# Side-chain packing on a helical face of fluorescence recovery protein

The binder covered a largely helical surface of fluorescence recovery protein from Pseudomonadota, comprising stretches of helix and the short loop between them. Nonpolar side chains lined its middle, with polar and charged groups at the margins.

Target sequence: MNFKWSDSEKKVARRAFDKALEKECASIMARFKDMAAKVEKPEDLWAVHDYLTKQQRAIDEKYDYRYSQLIFVFARLLGEKWIDEKDLHGLSAEKLQAIQYILSG

The starting design was a 90-residue helical minibinder that met this surface with helices 1 and 2.

Starting sequence: MSKKKEEAEKVIEIAKEILKLLKWLLSLMKRFGDEEVEEFAFQFMDILAEFIEEFADDDDDDEEIEKEFEKEVDEFKKEIEKKKKKKDED

All structures and binding outcomes reported here came from computation, not experiment. A script chose substitutions in the binder, and each variant was compared with the reference, the best design up to that point.

## Helix 1 and the adjoining face of helix 2

The first variant combined p.Leu21Trp and p.Phe40Trp. Binder Leu21 had rested on target Leu52, Thr53 and Gln56, and binder Phe40 on target Met29, Phe32, Lys33 and Ala36. Computed binding was essentially unchanged, and the starting design remained the reference. Trp21 added a hydrogen bond to target Thr53, while Trp40 lost target Ala36. Both sites appeared to accommodate a larger ring, without net benefit.

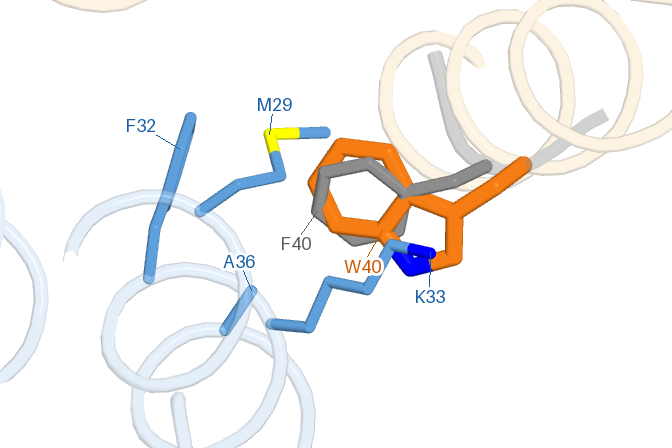
The p.Phe40Trp site beside target Met29, Phe32, Lys33 and Ala36, with the old side chain gray, the new one orange and target residues blue. In every panel, a dashed line is a polar contact in that particular model; the text follows the consensus of the predictions, so the two can differ.

Next, p.Ile14Lys was paired with p.Ala41Val. Ile14 had touched target Leu45, Trp46 and His49, whereas Ala41 had no steady partner. The modelled interface improved, and this variant became the reference. Lys14 lost target Leu45, but Val41 reached target Met29. Binder Trp24 and Phe32 also gained contacts, while binder Leu25 lost some. Added nonpolar bulk at position 41 may have helped, although the two substitutions were not separated.

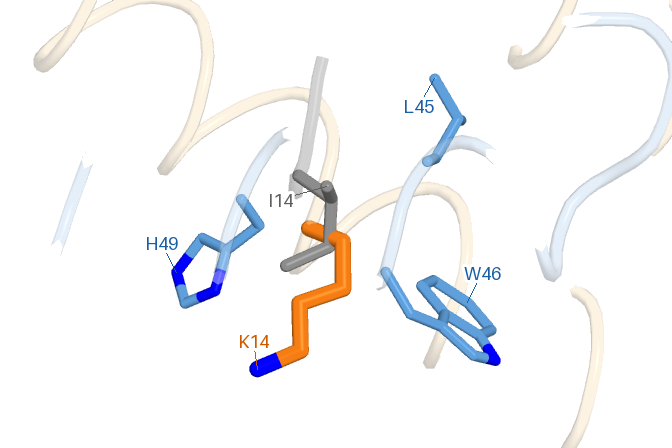
The p.Ile14Lys site with target Leu45, Trp46 and His49.

The substitutions p.Arg31Met and p.Phe32Val replaced an arginine salt-bridged to target Asp18 and a ring lying against target Leu21, Glu22 and Cys25. The variant was inferior by the score. Met31 only grazed target Leu21, and Val32 kept the ring's partners with a smaller side chain. Losing the charge pair, the ring's surface or both probably accounted for the decline.

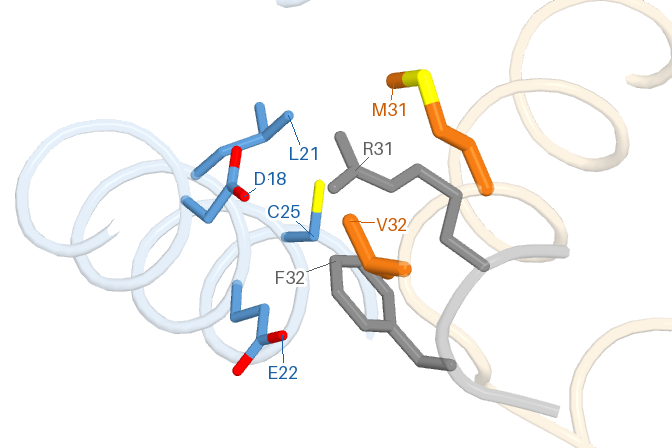
The p.Phe32Val and p.Arg31Met sites with target Asp18, Leu21, Glu22 and Cys25.

In the variant carrying p.Glu7Leu and p.Ile18Met, the original glutamate had brushed target Pro42 and the isoleucine had touched target Leu45 and His49. Predicted binding stayed about level, so neither substitution was kept. Leu7 settled on target Pro42 and Met18 added target Val48, but binder Phe51 lost target Leu45, perhaps offsetting those gains.

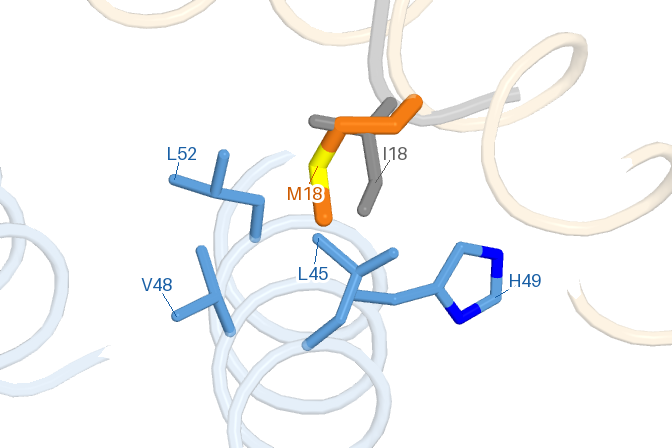
The p.Ile18Met site with target Leu45, Val48, His49 and Leu52.

## The edges and center of the covered surface

The pair p.Leu21Tyr and p.Trp24Leu altered neighboring sites: the leucine against target Leu52, Thr53 and Gln56, and the tryptophan across target Gln55, Gln56 and Ile59. The modelled interface deteriorated sharply. Tyr21 retained its partners and hydrogen-bonded to target Thr53, whereas Leu24 made only marginal contact with target Gln56. Because tryptophan at position 21 had formed the same bond without evident harm, loss of the broad indole at position 24 was the likelier cause.

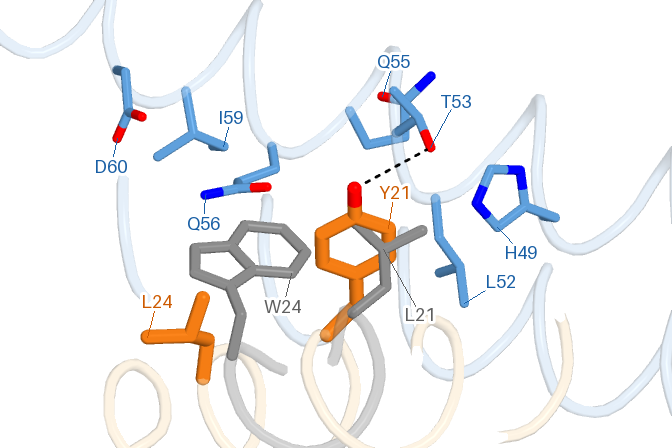
The p.Leu21Tyr and p.Trp24Leu sites with target Leu52, Thr53, Gln55, Gln56 and Ile59.

Another variant joined p.Lys10Glu to p.Phe51Leu. Lys10 had lain on target Trp46, and Phe51 had spanned target Val39, Glu40, Lys41, Pro42 and Leu45. Computed binding went down. Glu10 still touched the tryptophan, but Leu51 held only target Lys41 and Leu45. Leucine seemed too small to cover the loop, though the charge reversal could also have contributed.

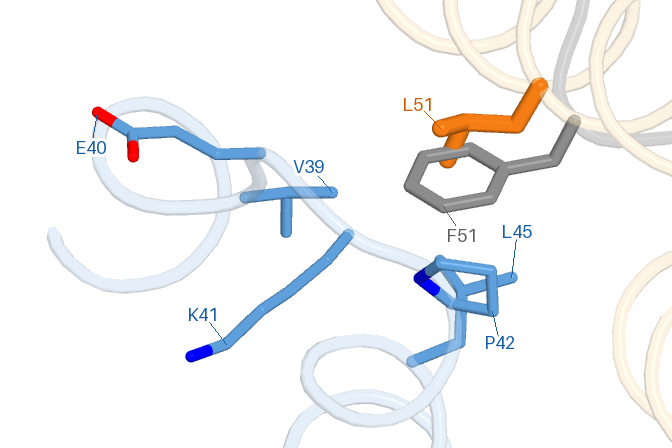
The p.Phe51Leu site with target Val39, Glu40, Lys41, Pro42 and Leu45.

With p.Leu25Phe and p.Val37Ile, larger side chains replaced residues touching target Phe32 and Met29, respectively. The combination was predicted to impair binding. Phe25 lay instead against target Ile28 and Met29, and Ile37 stayed on that methionine, which binder Phe40 no longer reached. The added bulk may have crowded this central patch.

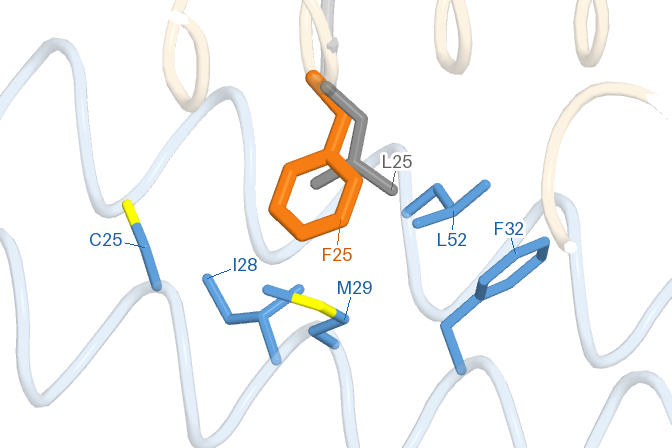
The p.Leu25Phe site with target Cys25, Ile28, Met29, Phe32 and Leu52.

The substitutions p.Val41Thr and p.Phe51Leu changed the valine on target Met29 and the ring over the target loop. This variant scored below the reference. The more polar Thr41 had no steady partner, and Leu51 lost target Val39 and Glu40. The contacts that binder Trp24 and Phe32 had gained when Val41 was introduced also disappeared, suggesting that the valine influenced packing beyond its own site.

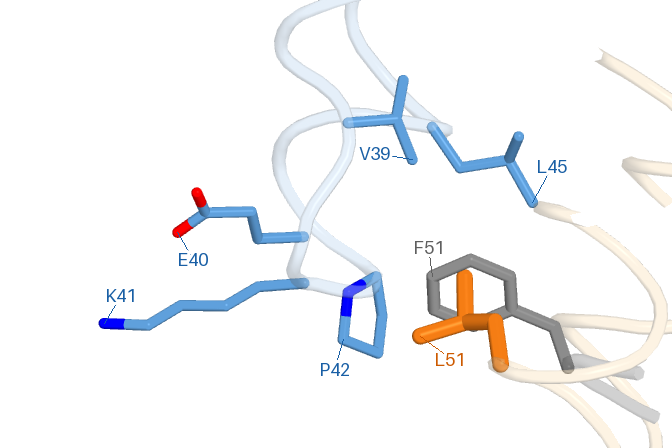
The p.Phe51Leu site, accompanying p.Val41Thr, near target Val39 through Pro42 and Leu45.

Two binder rings were changed by p.Phe32Tyr and p.Phe40Ala. The first had touched target Leu21, Glu22 and Cys25, and the second target Met29, Phe32, Lys33 and Ala36. The modelled interface deteriorated. Tyr32 made no stable contact, and Ala40 retained only target Lys33. Alanine presumably left nonpolar surface uncovered, but its effect could not be distinguished from the tyrosine's.

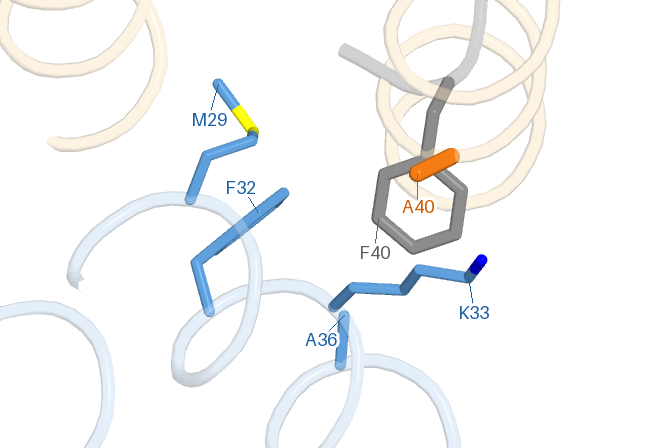
The p.Phe40Ala site with target Met29, Phe32, Lys33 and Ala36.

The pair p.Leu28Ala and p.Phe44Val shortened a leucine on target Cys25 and a phenylalanine nestled among target Phe32, Ala36, Val39 and Val48. Predicted binding fell. The binder shifted on the target, with Ala28 still at the cysteine and Val44 touching only target Leu45. The ring at position 44 may have helped to fix the binder's placement.

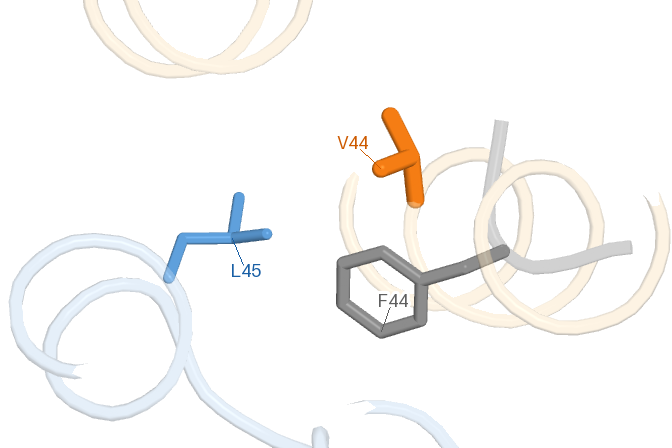
The p.Phe44Val site near target Leu45, with the old binder superimposed on the new pose.

## The Leu45 patch and the flanking aromatic contacts

One variant combined p.Lys14Ile, which restored the starting residue, with p.Ile18Leu. Lys14 had touched target Trp46 and His49, and Ile18 target Leu45 and His49. It was superior by the score and became the reference, with Val41 carried forward. Ile14 recovered target Leu45, and Leu18 added target Val48. Fuller coverage of this nonpolar patch was a plausible reason, though Met18 had also reached Val48 without a net gain. The result suggested that the earlier improvement had come despite Lys14.

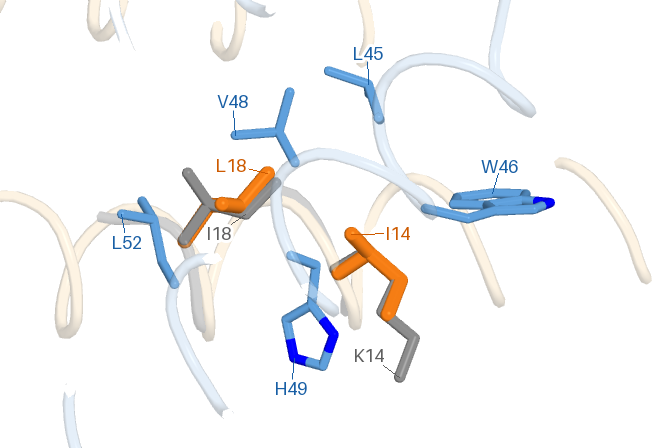
The p.Ile18Leu and p.Lys14Ile sites with target Leu45, Trp46, Val48, His49 and Leu52.

On this reference, p.Ile14Lys was combined with p.Leu48Met. Both original residues had touched target Leu45, and Ile14 also met target Trp46 and His49. Computed binding went down steeply. Lys14 kept only Trp46, while Met48 stayed on Leu45. Binder Lys10 and Val11 lost contacts with target Trp46 and Pro42, respectively. This end of helix 1 appeared to have loosened, and a new salt bridge from binder Asp34 to target Lys33 did not compensate.

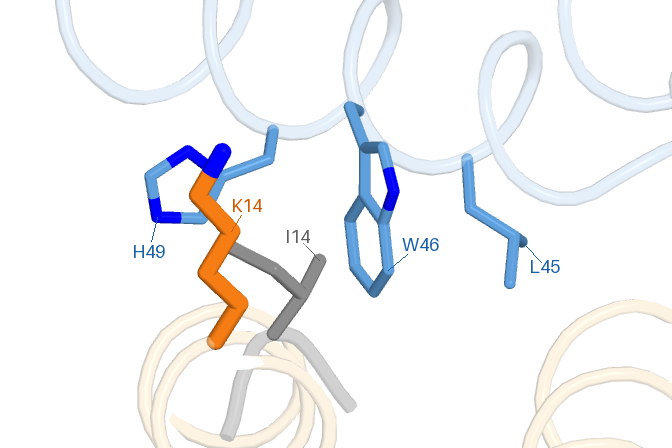
The p.Ile14Lys site, accompanying p.Leu48Met, beside target Leu45, Trp46 and His49.

The substitution p.Ile14Lys was also paired with p.Phe51Leu, replacing the same isoleucine and the ring on target Val39, Lys41, Pro42 and Leu45. The variant was far inferior by the score. Lys14 lost target Leu45, and Leu51 only skimmed that residue and the loop. Uncovering one hydrophobic patch from both helices may explain the size of the drop.

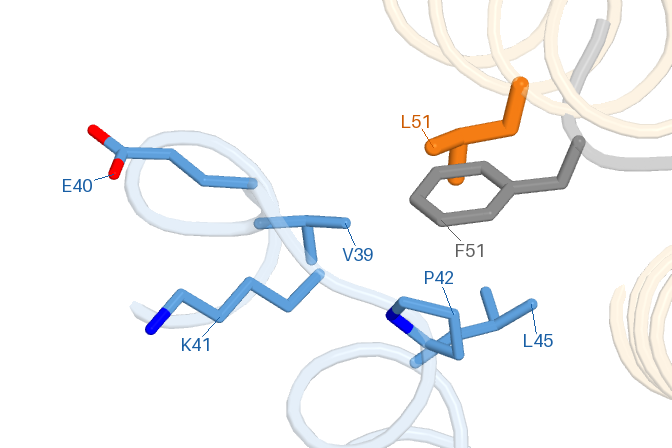
The p.Phe51Leu site, accompanying p.Ile14Lys, near target Val39 through Pro42 and Leu45.

In the variant with p.Phe32Tyr and p.Leu48Met, the original ring had touched target Glu22 and Cys25, and the leucine target Leu45. The pair was predicted to impair binding severely. Both new residues kept those partners, and Tyr32 added target Leu21, so their own contacts did not explain the result. Elsewhere, binder Arg31 lost its salt bridge and binder Phe40 lost target Phe32 and Ala36, which may have mattered more.

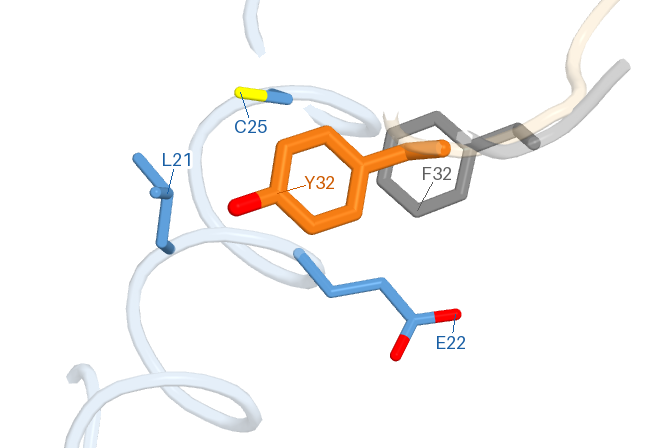
The p.Phe32Tyr site with target Leu21, Glu22 and Cys25.

The combination of p.Phe40Ala and p.Leu48Met replaced the ring on target Phe32, Lys33 and Ala36 and the leucine on target Leu45. Computed binding declined. Ala40 again reached only target Lys33, Met48 kept its partner, and the salt bridge from binder Arg31 was lost. Together with the tolerance of tryptophan, this suggested that position 40 needed a large side chain.

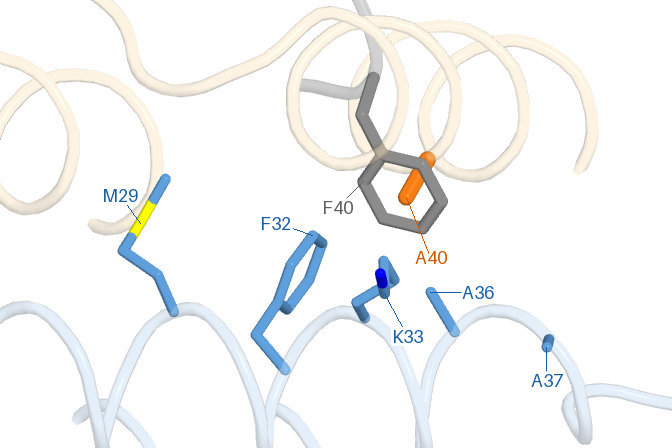
The p.Phe40Ala site with target Met29, Phe32, Lys33, Ala36 and Ala37.

## The periphery and the groove beside Val39

The substitutions p.Lys16Phe and p.Asp60Glu affected residues in helices 1 and 3 that had no steady target contact. The modelled interface was about as good as before, and the reference was retained. Neither new side chain engaged the target, which probably explained the lack of effect.

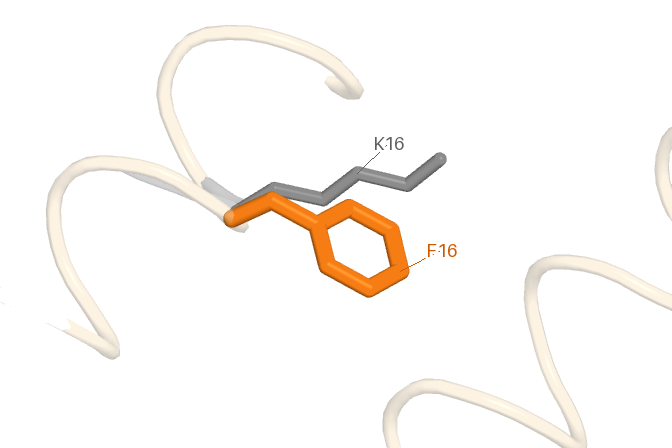
The p.Lys16Phe site, with no target residue near enough to be drawn.

Another variant carried p.Lys4Arg and p.Phe44Leu. Lys4 had no steady partner, while Phe44 had sat among target Phe32, Ala36, Val39 and Val48. Predicted binding dropped markedly. Arg4 remained unengaged, and Leu44 lost target Ala36 and Val48 while gaining Leu45. The salt bridge from binder Arg31 also disappeared. Position 44 was the likelier source, since leucine, like valine, lacked the reach of the ring.

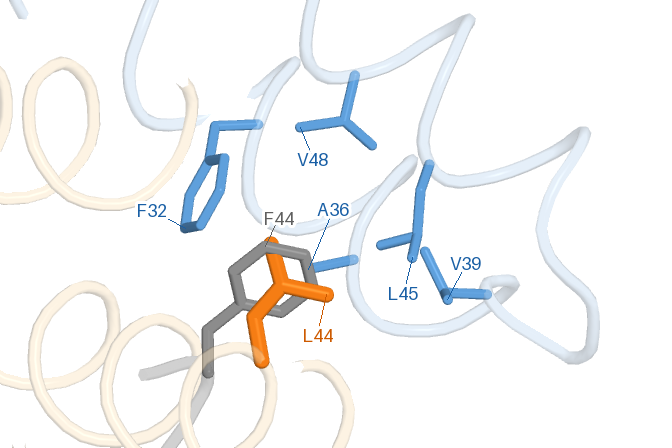
The p.Phe44Leu site with target Phe32, Ala36, Val39, Leu45 and Val48.

The pair p.Ala15Leu and p.Leu48Met changed an alanine without steady contact and the leucine on target Leu45. The variant was inferior by the score. Leu15 now touched target Leu45, but Met48 did not, and binder Phe44 lost target Val39. The larger residue at position 15 may have displaced its neighbors instead of adding coverage.

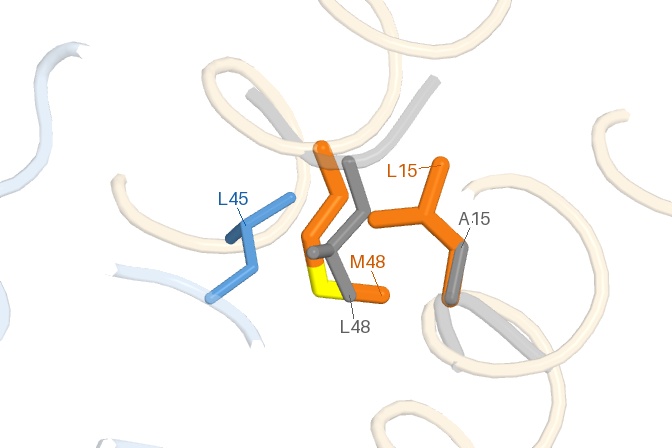
The p.Ala15Leu and p.Leu48Met sites with target Leu45.

## The interface as a whole

The best design came from the variant combining p.Lys14Ile and p.Ile18Leu. It differed from the start only by p.Ile18Leu and p.Ala41Val, was superior to it by the score, and had a confidently predicted interface.

Final sequence: MSKKKEEAEKVIEIAKELLKLLKWLLSLMKRFGDEEVEEFVFQFMDILAEFIEEFADDDDDDEEIEKEFEKEVDEFKKEIEKKKKKKDED

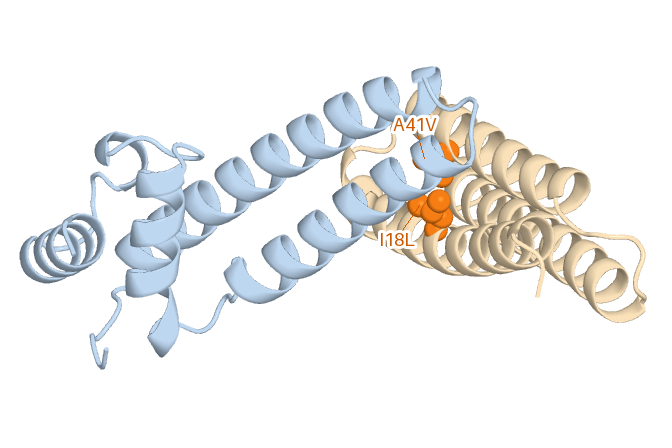
The final complex, with the target pale blue, the binder pale orange and side chains differing from the start as orange spheres.

Because substitutions came in pairs, preferences at single positions remained inferences. The predictions favored branched nonpolar residues, binder Ile14 and Leu18, over target Leu45, Trp46, Val48 and His49. They also favored large rings: binder Trp24 on target Gln55, Gln56 and Ile59, Phe40 on target Phe32 and Ala36, Phe44 between target Val39 and Val48, and Phe51 over the target loop. At the far edge, they favored binder Arg31 paired with target Asp18, and binder Phe32 on target Glu22 and Cys25. Val41 accompanied an improvement, although it had no steady contact in the final model.

The predictions argued against shrinking those rings, adding bulk around target Met29, or placing tyrosine at binder position 32. Lysine at position 14 was disfavored on balance, and methionine at position 48 appeared only in inferior variants. A new hydrogen bond or salt bridge did not suffice for a gain; what the predictions favored on this target was close, continuous nonpolar coverage.